Redesigning a minibinder for an Anaerococcus LytTR domain

The starting design is a 76-residue, four-helix minibinder set against a LytTR family DNA-binding domain-containing protein from Anaerococcus. All structures and binding outcomes here are computed, and none has been measured.

Target sequence: MKVEIVVDKNLKEKEIIIKTPEIDQESLDIKEKILANEMEVLSGIYDDKLEIISPDDIIRIYAKDKKVYTVTDEKTYLMKLPLYKIEDYLGYKNFVRISNSEIINLDKTKNFDFKYLGTISCTMVNGDICFVSRRAMKKVREILGV

Starting binder: DDADLTQYELFDRWARRNGVSQSFIDGFKEAMPFLDPDGEISEAELEDAADGFSPENLELARSFAREWNAFIRRNA

In silico complex, binder last:
Amino acid sequence: MKVEIVVDKNLKEKEIIIKTPEIDQESLDIKEKILANEMEVLSGIYDDKLEIISPDDIIRIYAKDKKVYTVTDEKTYLMKLPLYKIEDYLGYKNFVRISNSEIINLDKTKNFDFKYLGTISCTMVNGDICFVSRRAMKKVREILGV
Amino acid sequence: DDADLTQYELFDRWARRNGVSQSFIDGFKEAMPFLDPDGEISEAELEDAADGFSPENLELARSFAREWNAFIRRNA
């Protein structure tokens, strides 16, 4: 499959064209995946059932033992998506990647603590304590304006 | 400034510079949560995080690890 970006300055908005010899399930699946990035629905598994997760309820998202989890006020969900794709889905919202393995919702953060050498920690609204990696600290300070 | 790049930011630049496949990019980004974000990547750590990679993709991962490790040493 070939993919290329063609610049056309006469366009008023971006367009995606799938050129295929015939319509098949692979082409339809590609179309659906592209359109799914426009959807506001995120899902996760709780008690062996798939549930829809509202981004506004998310406190943090983390990777552990080759799995990805989303923490809300009520539940922790097992995610089917890898961390970076969840990050892309949430891209315009107030979420920040604080390490290779963790994303936090700034809207659900109580405070940031700077007093320990070489670390920044934060306390989430549910009491969870998260740590910012050393190399992410500059980005976090810039976001916070400090 | 380049001295403060995260591992993800350096990876994105390295991937563009080296023209690696999107398949490799996706696979390595799934492995990155399990690498040390602030220290050098050892061979053992890389092989564990990149479990299931083809020999070709593991060599690409090693190439990135060498660049990351050199970057860490320069900016320690």

The binder's helix 2 lies across target A63, K64, K66 and P82 to Y84, and the loop after it runs past target N100 and S133 to R135. Helix 1 reaches target R97 and N100, helix 3 meets K66, and the N-terminal loop and helix 4 gather around R135. Each step makes one substitution in the parent, the best design so far.

1. Q: What is the expected binding outcome of E30L? A: Probably diminished binding, so the parent stays. In helix 2, both glutamate and leucine rest against target P82, but the variant loses a salt bridge elsewhere, between binder D4 and target K138. Leucine looks like a natural partner for a proline ring, yet removing a negative charge near this lysine- and arginine-rich surface may cost more than it brings.

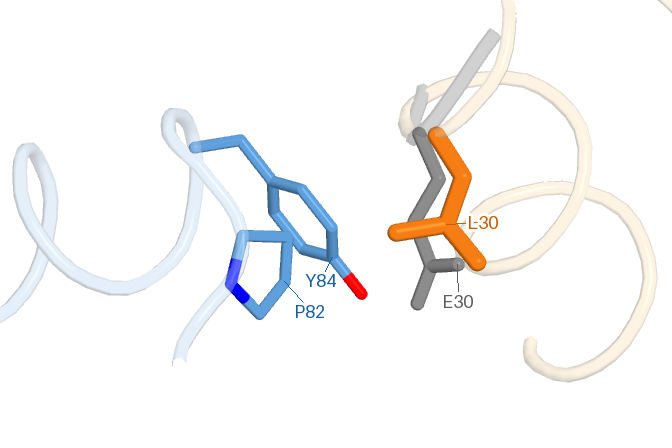
E30L beside target P82 and Y84, with the old side chain in gray, the new one in orange and target residues in blue. The close-ups each come from a single predicted structure, whose polar contacts are dashed; the text goes by what most predictions agree on, which may be fewer bonds.

2. Q: How does P33A affect predicted binding? A: It is enhanced, and this variant becomes the parent. The helix 2 proline sits against target A63, L83 and S101, whereas alanine only grazes A63, N100 and S101. Binder D26 gains a backbone hydrogen bond to target Y84 and E30 settles against that tyrosine, while binder Y8 loses its bond to the target N100 backbone. A smaller, less constraining residue may let the helix seat itself better.

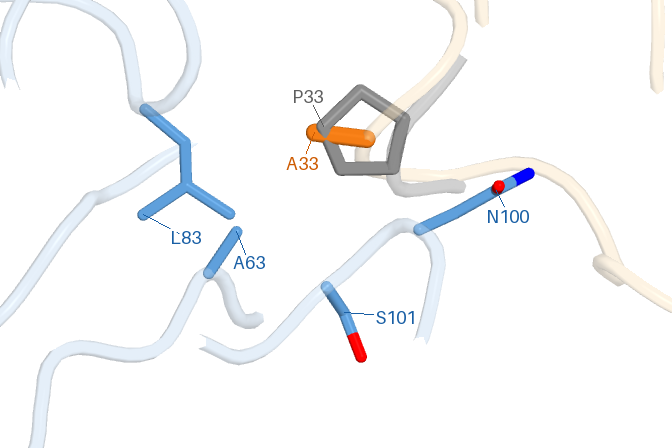
P33A with target A63, L83, N100 and S101.

3. Q: Does predicted binding survive D48S intact? A: Yes, essentially unchanged, and the parent stays. This helix 3 position hydrogen-bonds to target K66 through its backbone, which serine does just as aspartate does. The acidic side chain appears to add little.

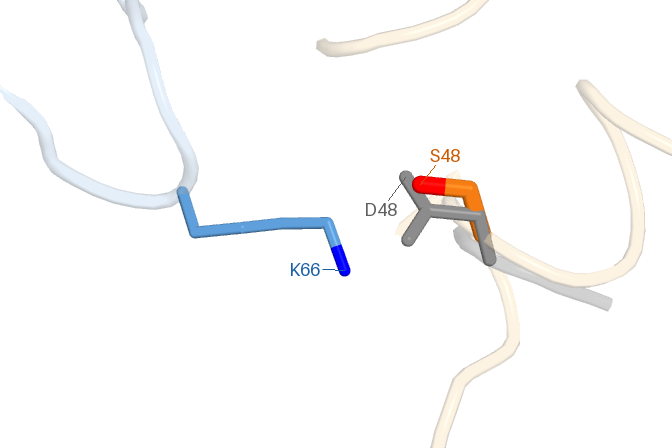
D48S beside target K66.

4. Q: What is the likely outcome of L35H? A: Greatly diminished predicted binding, and the substitution is dropped. L35, in the loop after helix 2, makes a backbone hydrogen bond to target N100. With histidine, the complex cannot be modelled reliably. Histidine has the same backbone atoms, so one possibility is that leucine's hydrophobic side chain holds the loop in shape and a polar ring does not.

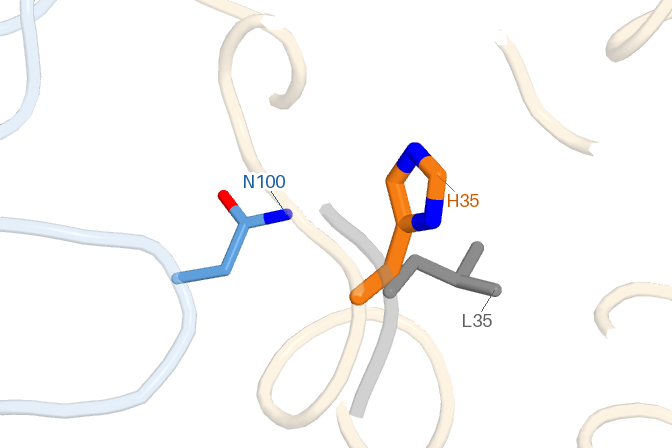
L35H near target N100, with the variant overlaid on the earlier design's pose.

5. Q: What does Q7L mean for binding to the target? A: A large predicted reduction, so the parent stays. The helix 1 glutamine hydrogen-bonds to target N100, and the leucine variant has no dependable placement on the target. That leaves the cause uncertain, though leucine's shorter, forked side chain may fit this spot poorly.

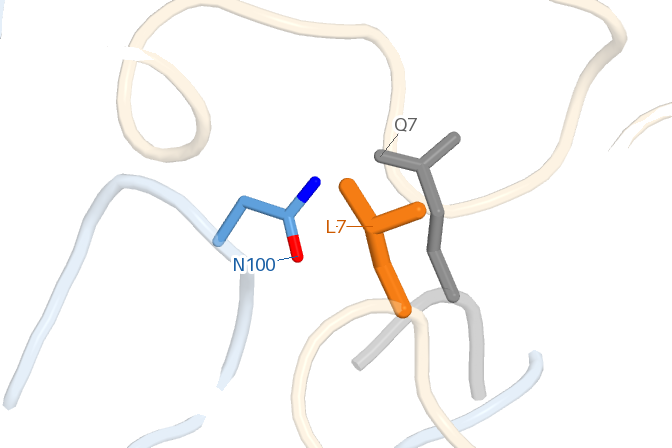
Q7L beside target N100.

6. Q: Does modelled binding come through K29R intact? A: No, it weakens, and lysine is kept. Either side chain lies along target Y84 from helix 2, but with arginine the nearby binder D26 loses its backbone hydrogen bond to that tyrosine. The charge is the same, so the broader guanidinium tip may be what disturbs the fit.

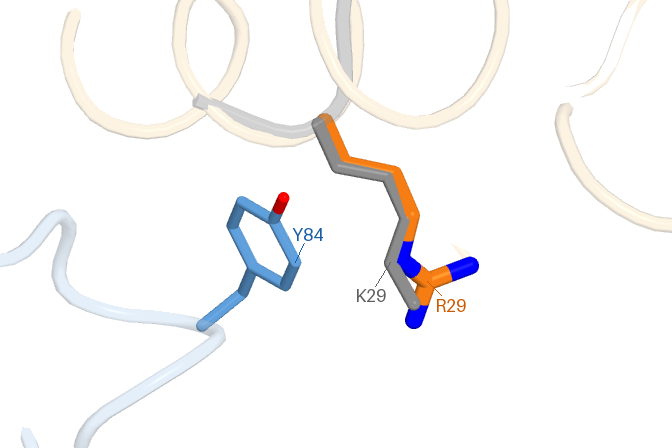
K29R beside target Y84.

7. Q: What binding outcome is expected for F34L? A: Probably much weaker binding, and the parent stays. At the end of helix 2, phenylalanine spreads across target A63, K64 and K66, while leucine reaches only K66. Lysines have long hydrocarbon stems that a flat aromatic ring can cover, and leucine seems too small to do that job.

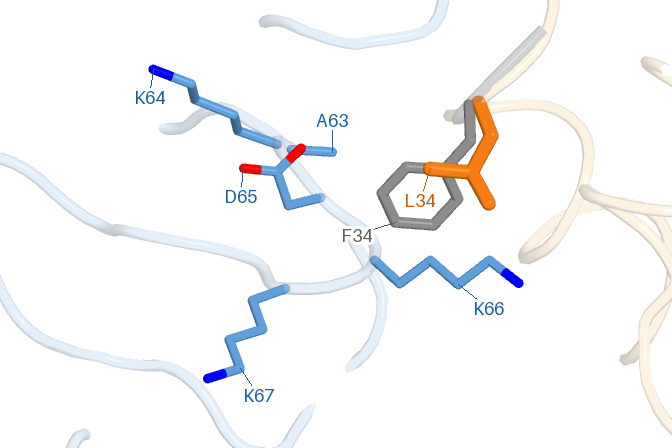
F34L with target A63, K64, D65, K66 and K67.

8. Q: What is the binding consequence of D38F? A: Predicted binding is sharply reduced, and aspartate stays. This loop residue nestles against target S133 and R134 and hydrogen-bonds to the backbone of R134 and R135. The phenylalanine variant yields no trustworthy model of the complex. Backbone NH groups at the start of a helix welcome a carboxylate, and a bulky nonpolar ring probably cannot stand in for one.

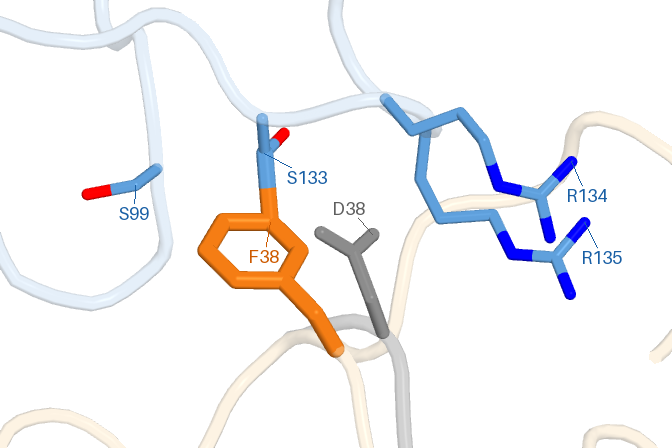
D38F with target S99, S133, R134 and R135.

9. Q: Is binding expected to survive E30R intact? A: No, it weakens, so the parent stays. Glutamate in this parent touches target P82 and Y84. Arginine keeps only P82, and binder D26 loses its backbone bond to Y84. Since leucine also fares worse here, the position may prefer a negative charge.

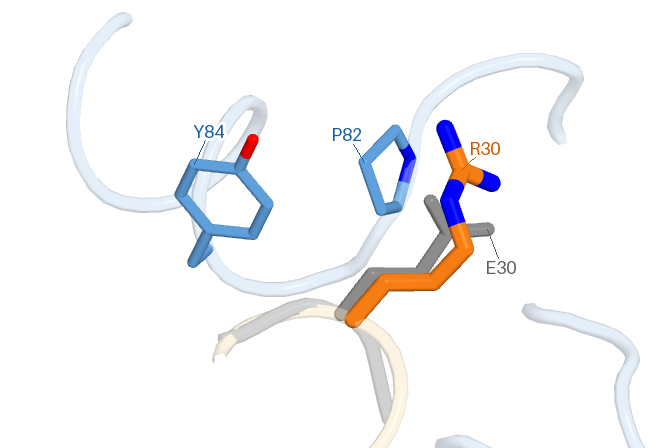
E30R beside target P82 and Y84.

10. Q: What is the expected outcome of P37D? A: Probably improved binding, and the substitution joins P33A in the parent. The loop proline simply leans on target N100 and S133. Aspartate stays against N100 and adds hydrogen bonds to its backbone and to S133, plausibly making better use of this polar patch. Binder A33 now meets target L83, and binder F34 extends to K67. The gain comes even though binder D26 loses its backbone bond to Y84, E30 leaves Y84 and D38 eases off S133.

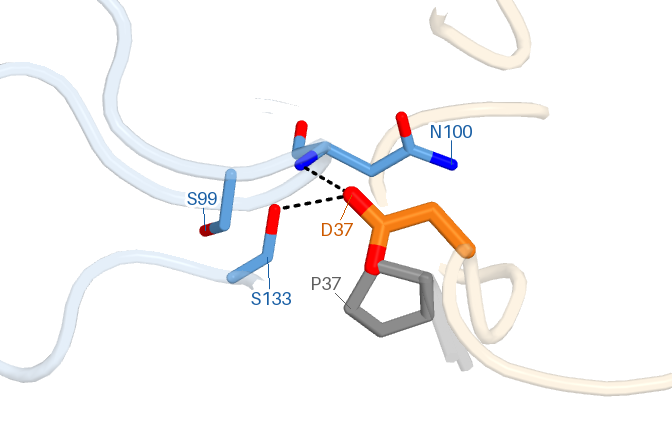
P37D with target S99, N100 and S133.

11. Q: How does D48R affect binding to the target? A: It is predicted to be about the same, and the parent stays. The backbone bond from helix 3 to target K66 persists, binder A49 adds another, and binder E30 regains target Y84. With serine and even a reversed charge tolerated, the side chain at 48 seems to matter little.

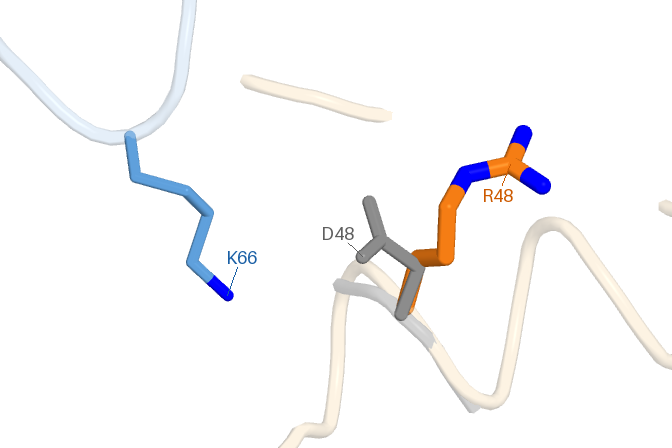
D48R beside target K66.

12. Q: Does predicted binding survive Q7I intact? A: No, it weakens, and the variant is set aside. Isoleucine gives up glutamine's hydrogen bond and only brushes target N100. Binder M32 loses its backbone bond to N100, and D37 its bond to target S133. New contacts from binder E30 to Y84, D36 to N100 and D37 to S99 evidently do not compensate. As with leucine, a short, branched side chain may be the wrong shape.

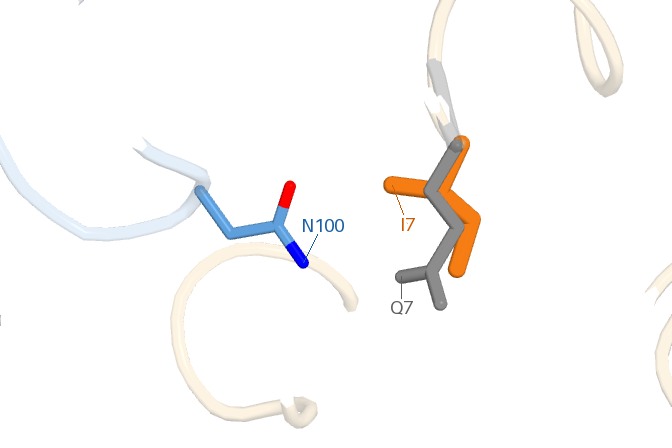
Q7I beside target N100.

13. Q: What binding outcome is expected for Y8M? A: Probably little change, so tyrosine stays. From helix 1, it hydrogen-bonds to target R97 and rests against R97 and N100, whereas methionine makes only glancing contact with R97. Meanwhile, binder D38 closes on target S133 and binder I72 on R135. Those gains may offset the loss, or the tyrosine may contribute less than its contacts suggest.

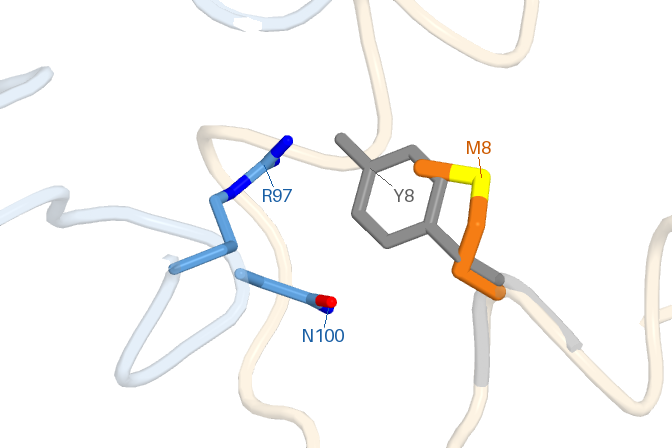
Y8M with target R97 and N100.

14. Q: What is the binding consequence of Q7M? A: Predicted binding is enhanced, and the substitution is carried forward with P33A and P37D. Methionine trades the hydrogen bond to target N100 for close contact with the same residue. Binder D37 also reaches target R135, and D38 returns to S133. The hydrogen bond is therefore dispensable, and shape is the likelier explanation: methionine, like glutamine, is long and flexible, while leucine and isoleucine branch closer to the backbone.

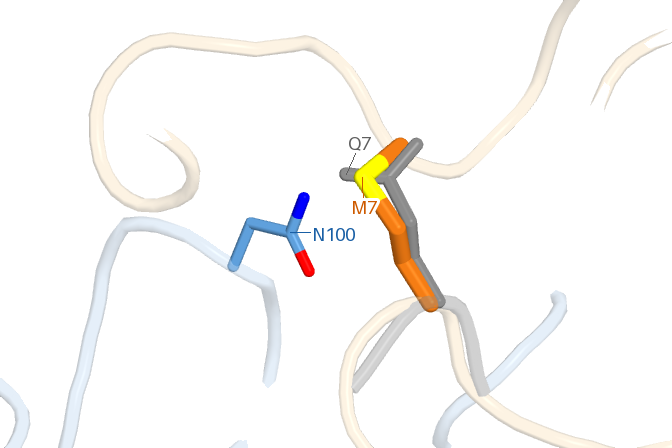
Q7M beside target N100.

15. Q: Does modelled binding come through M32L intact? A: No, it weakens, and methionine is kept. This helix 2 position retains its backbone hydrogen bond to target N100, and binder Y8 even recovers a bond to the N100 backbone. The contacts do not account for the decline.

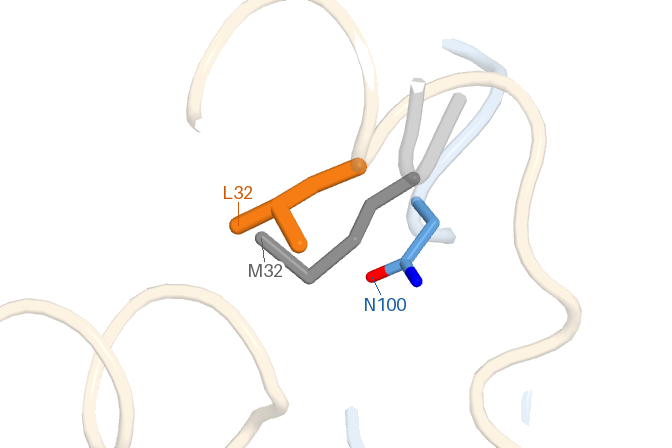
M32L beside target N100.

16. Q: What is the expected outcome of I25R? A: Probably about the same binding, so the parent stays. Neither side chain at this helix 2 position makes lasting contact with the target, which likely explains the tolerance. Binder D38 gains a hydrogen bond to the target R135 backbone, without a clear predicted benefit.

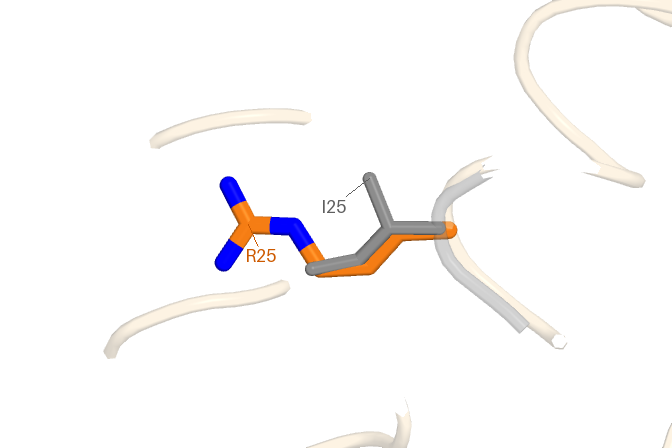
I25R, with no target residue close enough to be drawn.

The best design overall is the one from step 14, carrying Q7M, P33A and P37D. Its interface is modelled with confidence, and it is predicted to bind far better than the starting design.

Final binder: DDADLTMYELFDRWARRNGVSQSFIDGFKEAMAFLDDDGEISEAELEDAADGFSPENLELARSFAREWNAFIRRNA

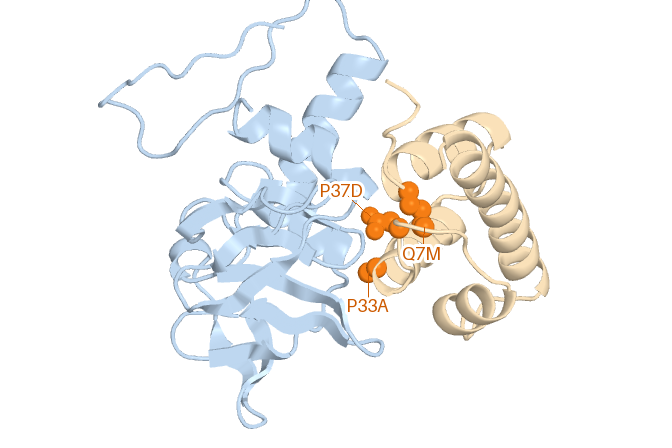
The whole final complex, with the target in pale blue, the binder in pale orange and the side chains that differ from the start as orange spheres.

So what does this target want from a binder? The predictions favor an interface carried by helix 2 and the loop after it. They favor an aromatic ring at binder position 34 to cover target A63, K64, K66 and K67, and a small alanine at 33 beside target L83. In the loop, they favor leucine at 35 and aspartates at 37 and 38, which supply hydrogen bonds to target N100, S133 and the R134 backbone. Around target N100, flexible methionines do best among the residues tried at binder 7 and 32, while K29 and E30 suit the patch formed by target Y84 and P82. Binder positions 8, 25 and 48 tolerate the substitutions tried.

The predictions argue most strongly against leucine at 7 or 34, histidine at 35 and phenylalanine at 38. They also disfavor isoleucine at 7, arginine at 29, leucine at 32 and giving up the acidic side chain at 30.